Biochemist: This site mixes greasy helical side chains with polar strands and a glycine-rich loop. How does an antibody cover the nonpolar surface while satisfying backbone groups that would otherwise bond to water?

The target is a bacterial BolA family transcriptional regulator: MTTADIIIAKIKEQLPSAQIRATDLTGGGDHWQLVVRAAEFKGKGLIEQHQMIYRALGDMMRQEIHALSLDTKEA

The starting antibody Fv is: VH: QVQLVESGGGLVQPGRSLRLSCAASGFIFIIHYMHWVRQVPGKGLEWVSGIQPFPGNTVYADFVKGRFTIARDNAKNSLFLQMNSLRAEDTALYYCAKESYSTSSGGLYMDVWGQGTTVTVSS VL: AIQMTQSPSSLSASVGDRVTITCRTSQTARRNLNWYQQKPGKAPKLLIYDASRLQSGVPSRFSGSGYGTDFTLTISSLQPEDFATYFCQQRYKGLIAFGQGTKVEIK

Structure prediction before any mutation:
């Protein structure tokens, strides 16, 4: 199970409708671009959308992931 | 325009404390990784500390050794560096720096810097 | 701790010269290495990110290369405005550090 698979699973656990593209921007597994389209973003601004992703990833933000580039939008 | 303004520098005795502040404007502060970088006059740059956008996980250079604490107040668009147990070698110009952010590229670099605030640790 | 060593520490060159500055890291940065220019009394300015990518607005005479632990910044034809100090910087897997700098003087 790749790091990308784990990232996608963690986001879908909190945002079941999410369509996610995860790209390893460095090749070393430390900086991820996440394109996320989700119905759960309805009525939520950019800041809250990003916070929802950070919360979903949880401990990964303290361990494997050292930076995120987020592109979030309501689906 | 994007702007960072540091404050709180000054002359302090060894062993004392100082708190630096950085006021940010012109960008969405909460989504950006933020850093403190210092420079001894006439010498090189030295990364001090960084803090994630949310939930604010922190990283520190080894020389900090638990003496400094980076913090952010996202409601006030402010970054802080609490510096305790100051030593003569902490004397430097302290920069606040904003890390780049792009939804489409992977580059992570410090794209906006403040003017810096000077800390002098001397008896 | 990451040790980053630039070579040379200083150099003098004439307008039009090709200038090469190297940066060596004690641990791999893969391609996560940036180059900054700093002029006296000013904050650093990004030139190159991800080892070889030119920042918008930076003249094409600047270029970068390298991967892993050995990196190079090249100025193909030195101009008077290139008098400055140049720093490499790594940001990879929580390891963030600057090189000690290379001062470029124009004769």
């Amino acid at each position: 199970m790749t790091t990308a698979d784990i990232i996608i699973a963690k986001i879908k656990e909190q945002l079941p409708s999410a369509q996610i593209r995860a790209t390893d921007l460095t090749g070393g597994g430390d900086h991820w671009q996440l394109v996320v389209r989700a119905a759960e973003f309805k009525g939520k601004g950019l800041i809250e959308q990003h916070q929802m992703i950070y919360r979903a990833l949880g401990d990964m933000m303290r361990q494997e992931i050292h930076a995120l580039s987020l592109d979030t939008k309501e689906a | 325009q994007v702007q960072l303004v540091e404050s709180g520098g000054g002359l302090v005795q060894p062993g004392r404390s100082l708190r630096l502040s950085c006021a940010a404007s012109g960008f969405i502060f909460i989504i950006h990784y933020m850093h403190w970088v210092r420079q001894v006059p006439g010498k090189g740059l030295e990364w001090v500390s960084g803090i994630q956008p949310f939930p604010g996980n922190t990283v520190y250079a080894d020389f900090v050794k638990g003496r400094f604490t980076i913090a952010r107040d996202n409601a006030k668009n402010s970054l802080f560096l609490q510096m305790n147990s100051l030593r003569a070698e902490d004397t430097a110009l302290y920069y606040c720096a904003k890390e780049s952010y792009s939804t489409s590229s992977g580059g992570l670099y410090m794209d906006v810097w403040g003017q810096g605030t000077t800390v002098t640790v001397s008896s | 701790a990451i040790q980053m060593t630039q070579s040379p520490s200083s150099l003098s060159a004439s307008v039009g010269d090709r200038v090469t500055i190297t940066c060596r890291t004690s641990q791999t940065a893969r391609r996560n290495l940036n180059w900054y220019q700093q002029k006296p009394g000013k904050a650093p300015k990004l030139l190159i990110y991800d080892a070889s990518r030119l920042q918008s607005g930076v003249p094409s005479r600047f270029s970068g290369s390298g991967y892993g632990t050995d990196f190079t910044l090249t100025i193909s034809s030195l101009q008077p405005e290139d008098f400055a100090t140049y720093f490499c910087q790594q940001r990879y897997k929580g390891l963030i550090a600057f090189g000690q700098g290379t001062k470029v003087e124009i004769k």

Structural biologist: All structures and binding effects here are model predictions, and experiments might disagree. H: and L: mark the antibody's heavy and light chains, each numbered sequentially; unprefixed residues are the target's. Each round is compared with the template, the best design so far.

Biochemist: Is H:phenylalanine 54 to aspartate, in CDR-H2, predicted to bind more strongly?

Structural biologist: No, far more weakly. H:Phe54 lies against Gln51, Tyr54 and Arg55, whereas the variant has no reliable pose. A small charged group probably cannot replace that nonpolar cover, even near an arginine.

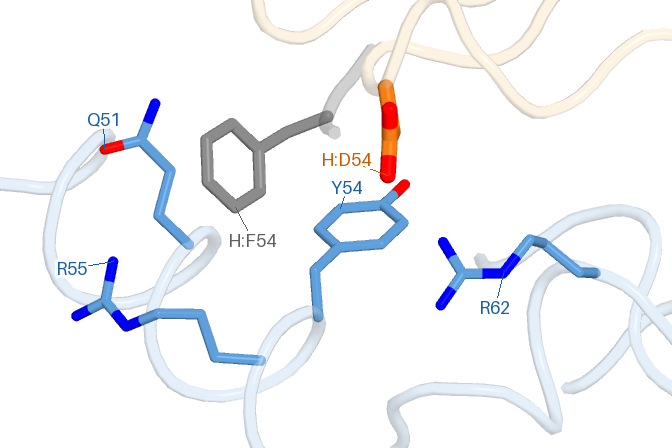
H:phenylalanine 54 to aspartate beside Gln51, Tyr54, Arg55 and Arg62, with the old side chain gray, the new one orange and target residues blue. Throughout, dashed lines are the polar contacts of just the one model drawn; the text follows the consensus of the predictions, so the two can differ.

Biochemist: Would I regret ordering H:serine 104 to threonine, in CDR-H3?

Structural biologist: No, predicted binding improves, so it enters the template. Serine grazes Gln33; threonine grazes Leu25 too. Elsewhere, H:Phe54 reaches Ile47 and L:Lys93 settles against Gly28, while H:Ile31 eases off His50 and L:Arg30 loses a hydrogen bond. The added methyl may steady the loop, but these contacts offer no clear explanation.

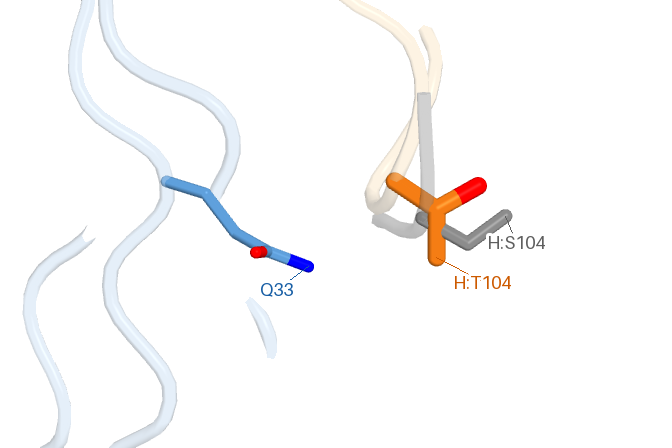
H:serine 104 to threonine, with Gln33.

Biochemist: Does H:tyrosine 101 to phenylalanine, in the same loop, hold on as well?

Structural biologist: No, its modelled hold is much weaker. H:Tyr101 rests on Ser69 and hydrogen-bonds to the Leu70 backbone. Phenylalanine touches His50 and Leu70 but cannot make that bond, which suggests the hydroxyl anchors the ring to the strand.

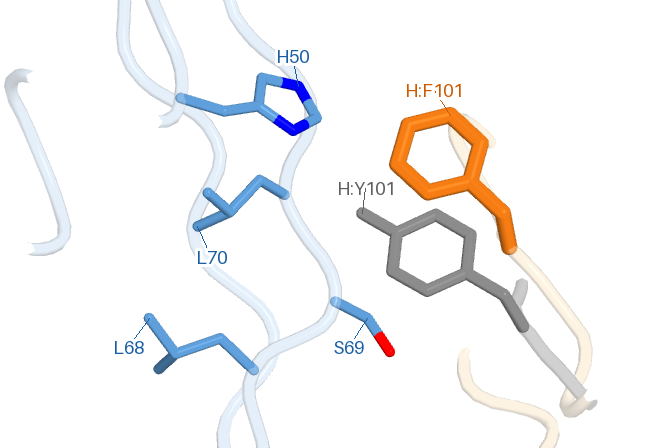
H:tyrosine 101 to phenylalanine, with His50, Leu68, Ser69 and Leu70.

Biochemist: Does H:tyrosine 101 to tryptophan gain or lose affinity?

Structural biologist: It is predicted to lose heavily, and no dependable pose emerges. Tryptophan has a hydrogen-bond donor, but on a bulkier ring and in a different place. Both replacements suggest that tyrosine's particular geometry matters.

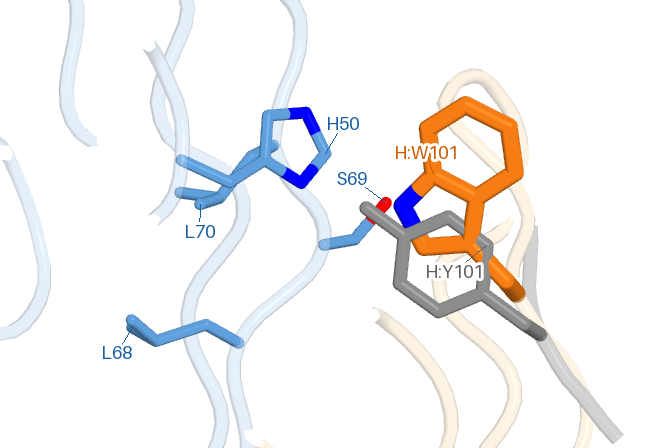
H:tyrosine 101 to tryptophan, with His50, Leu68, Ser69 and Leu70.

Biochemist: Is H:glycine 106 to leucine, further along CDR-H3, expected to bind more strongly?

Structural biologist: No, much more weakly. The glycine backbone hydrogen-bonds to His31, while the leucine variant cannot be placed with confidence. That close approach may leave no room for a side chain, or require backbone angles that favor glycine.

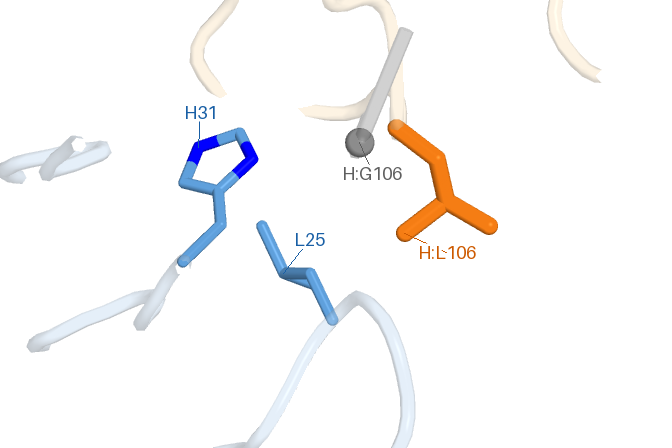
H:glycine 106 to leucine, overlaid on the template's pose, with Leu25 and His31.

Biochemist: Is L:lysine 93 to asparagine, in CDR-L3, an order I'd regret?

Structural biologist: Probably; computed binding gets far worse. L:Lys93 lies along Gly28, Asp30 and His66, bonding to the Gly28 backbone and, through its own backbone, to Asp30. Asparagine keeps only that last bond, and L:Gly94 loses its bond to His66. Lysine's reach, and perhaps its charge near Asp30, seem to suit this loop.

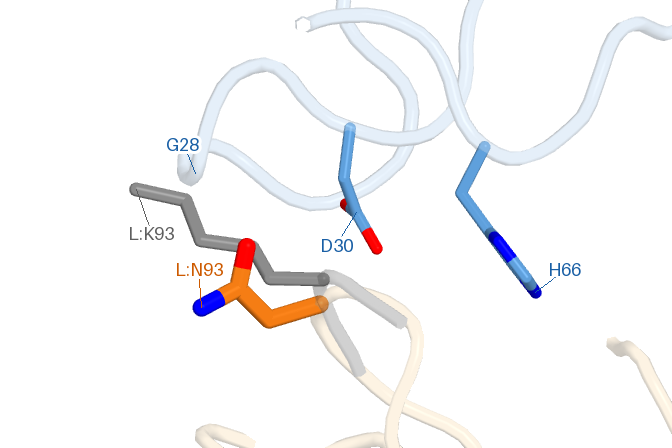
L:lysine 93 to asparagine, with Gly28, Asp30 and His66.

Biochemist: Next door, does L:glycine 94 to threonine keep the template's grip?

Structural biologist: No, it is predicted to hold less well. Glycine's backbone hydrogen bond to His66 gives way to a glancing contact. A branched side chain plausibly hinders the approach that bond needs.

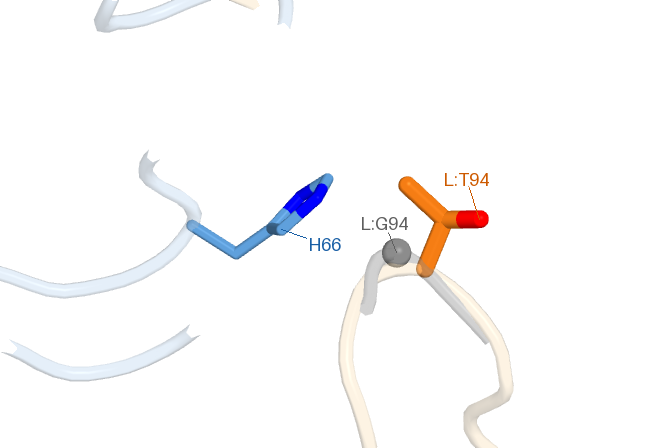
L:glycine 94 to threonine, with His66.

Biochemist: Does affinity rise or fall with H:isoleucine 31 to leucine, in CDR-H1?

Structural biologist: Predicted affinity rises, and the template takes this mutation. Isoleucine only brushes His50, whereas leucine packs against it. Moving the branch one carbon outward apparently brings nonpolar bulk closer to the helix.

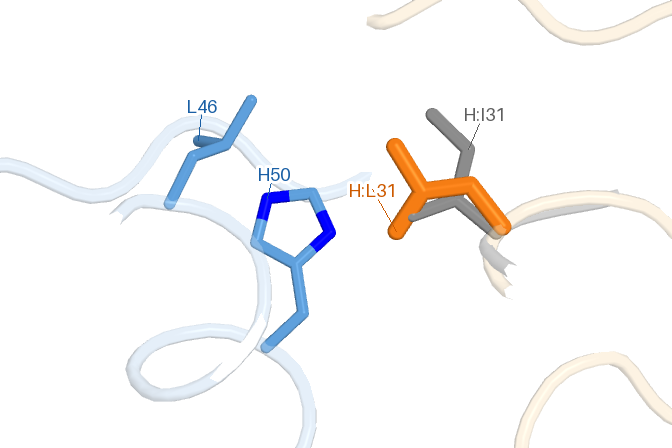
H:isoleucine 31 to leucine, with Leu46 and His50.

Biochemist: Is H:leucine 108 to methionine, in CDR-H3, predicted to bind more strongly?

Structural biologist: No, far more weakly. Leucine sits against His31, and methionine reaches Ala67 as well. However, H:Tyr101 loses its packing on Ser69, and L:Arg91 its bond to the His66 backbone. The longer, more flexible chain may unsettle its neighbors.

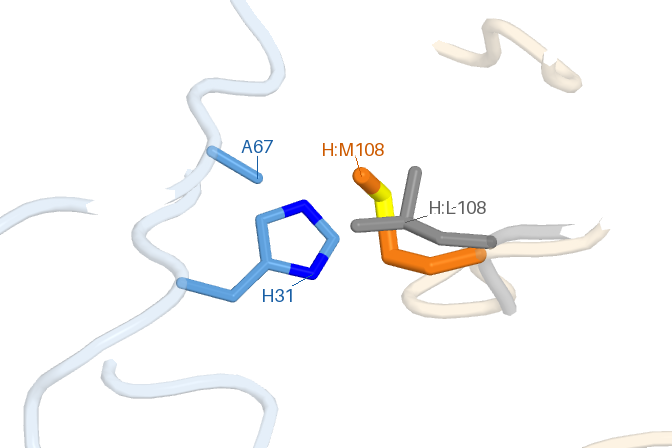
H:leucine 108 to methionine, with His31 and Ala67.

Biochemist: Would I regret H:proline 55 to isoleucine, in CDR-H2?

Structural biologist: No, modelled binding improves, and it joins the template. Neither residue touches the target consistently, so contacts don't explain this. Removing proline's backbone constraint might let the loop settle differently.

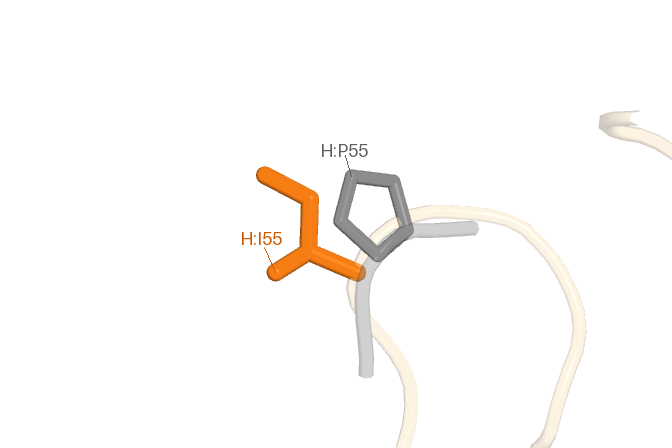
H:proline 55 to isoleucine, with no target residue close enough to draw.

Biochemist: Does H:glycine 107 to tyrosine, in CDR-H3, hold on as well as before?

Structural biologist: No, its predicted hold is far poorer. Neither residue makes steady contact, but the surroundings shift. H:Tyr101 leaves Ser69 and bonds to His50, H:Thr103 and H:Thr104 gain contacts, and L:Arg31 and L:Arg91 lose bonds to the target backbone. Glycine probably supports the loop's shape.

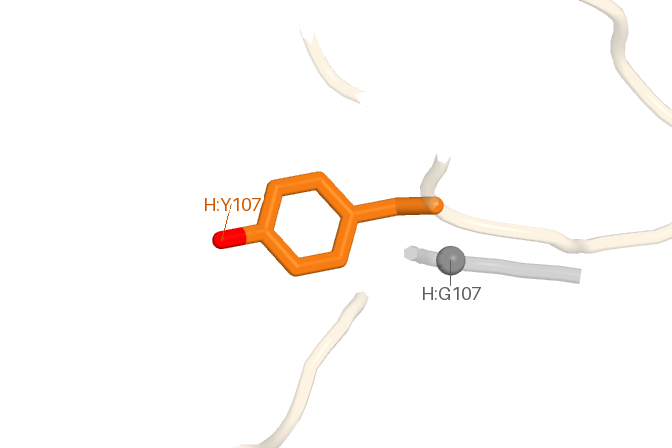
H:glycine 107 to tyrosine, with no target residue close enough to draw.

Biochemist: Is H:histidine 32 to serine, in CDR-H1, a gain or a loss?

Structural biologist: A loss in computed affinity. Neither side chain steadily engages the target. H:Leu31 and H:Tyr33 gain contacts, but H:Ser102 and H:Thr103 lose their backbone bonds to Ser69 and Gln33, and L:Arg91 lets go of His66. The histidine may brace CDR-H3 from within the antibody.

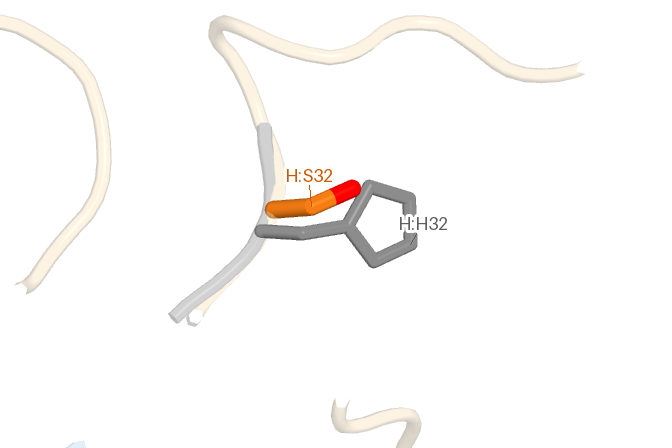
H:histidine 32 to serine, with no target residue close enough to draw.

Biochemist: Is H:proline 53 to tryptophan, in CDR-H2, expected to bind more strongly?

Structural biologist: No, much more weakly. Proline nestles against Tyr54, while tryptophan yields no trustworthy pose. The indole is probably too large, and the loop may also miss proline's rigidity here.

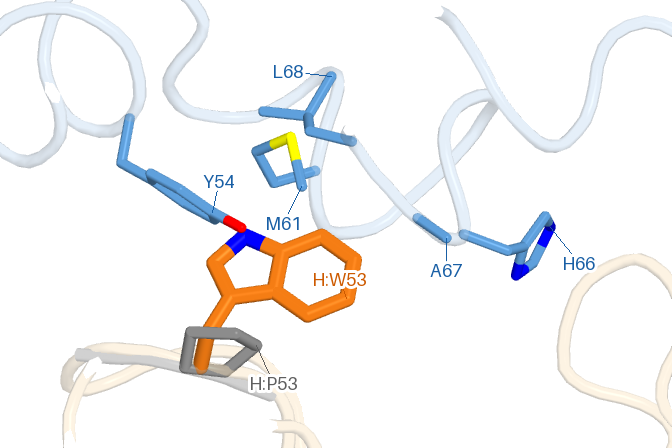
H:proline 53 to tryptophan, overlaid on the template's pose, with Tyr54, Met61, His66, Ala67 and Leu68.

Biochemist: Would I regret ordering H:phenylalanine 54 to valine together with L:asparagine 32 to serine, in CDR-L1?

Structural biologist: No, predicted binding improves, and both enter the template. Valine keeps the ring's contacts with Gln51 and Tyr54 but gives up Ile47 and His50. Serine only skims Thr26, where asparagine packed. Meanwhile H:Ile55 reaches Tyr54 and Met61, and H:Leu31 reaches Leu46, though L:Arg91 loses its His66 bond. Valine, nonpolar unlike the earlier aspartate, may let its neighbors move in, but neither mutation can be credited alone.

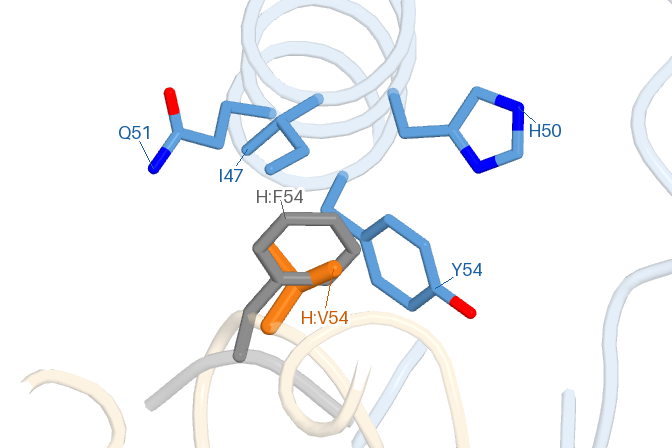
H:phenylalanine 54 to valine, with Ile47, His50, Gln51 and Tyr54.

Biochemist: Does H:isoleucine 30 to leucine, in CDR-H1, hold on as well?

Structural biologist: No, it is modelled to hold less well. Isoleucine packs against Ile47; leucine shifts to Gln51, and H:Leu31 loses Leu46. Trading hydrophobic partners for a polar one likely accounts for it.

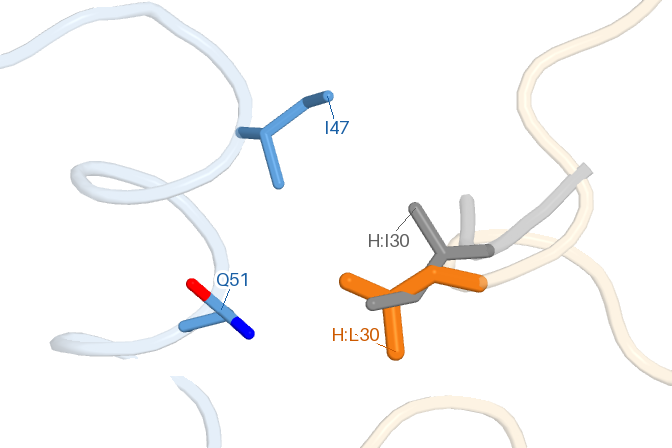
H:isoleucine 30 to leucine, with Ile47 and Gln51.

Biochemist: Which design comes out best overall?

Structural biologist: The template carrying H:Leu31, H:Val54, H:Ile55, H:Thr104 and L:Ser32. It has a confidently modelled interface and far better predicted binding than the start.

Its sequence is: VH: QVQLVESGGGLVQPGRSLRLSCAASGFIFILHYMHWVRQVPGKGLEWVSGIQPVIGNTVYADFVKGRFTIARDNAKNSLFLQMNSLRAEDTALYYCAKESYSTTSGGLYMDVWGQGTTVTVSS VL: AIQMTQSPSSLSASVGDRVTITCRTSQTARRSLNWYQQKPGKAPKLLIYDASRLQSGVPSRFSGSGYGTDFTLTISSLQPEDFATYFCQQRYKGLIAFGQGTKVEIK

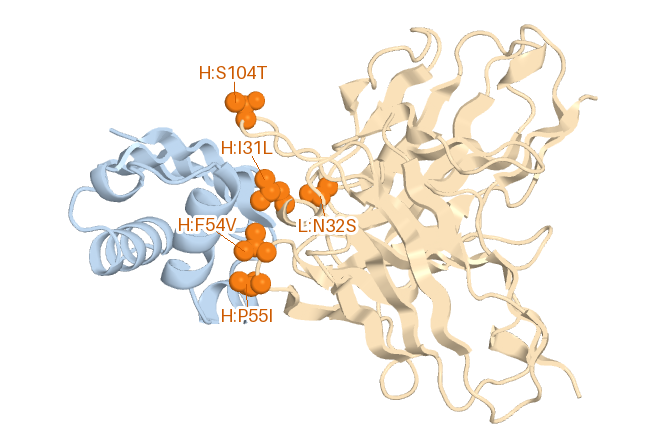
The final complex, with the target pale blue, the antibody pale orange and side chains that differ from the start as orange spheres.

Biochemist: So what does this target want from a binder?

Structural biologist: On the helices, the predictions favor compact nonpolar side chains: H:Ile28 and H:Ile30 on Ile47, H:Leu31 across Leu46, Ile47 and His50, and H:Pro53, H:Val54 and H:Ile55 around Tyr54. Branching matters, since leucine is preferred at H:31 and isoleucine at H:30. Polar H:Gln52 and H:Asn57 bond to the Met61 backbone nearby.

Along the strands, they favor the H:Tyr101 hydroxyl bonding to the Leu70 backbone, backbone bonds from H:Ser102, H:Thr103 and H:Gly106, threonine at H:104, and H:Leu108 against His31. At the target's loops, they favor the long, positive L:Lys93 beside Gly28 and Asp30, with L:Gly94 free to approach His66.

They argue against negative charge at H:54, a bulky ring at H:53, side chains on the glycines at H:106, H:107 and L:94, and shrinking H:His32. Extra contacts are no guarantee of better predicted binding when they come at the expense of existing packing and hydrogen bonds.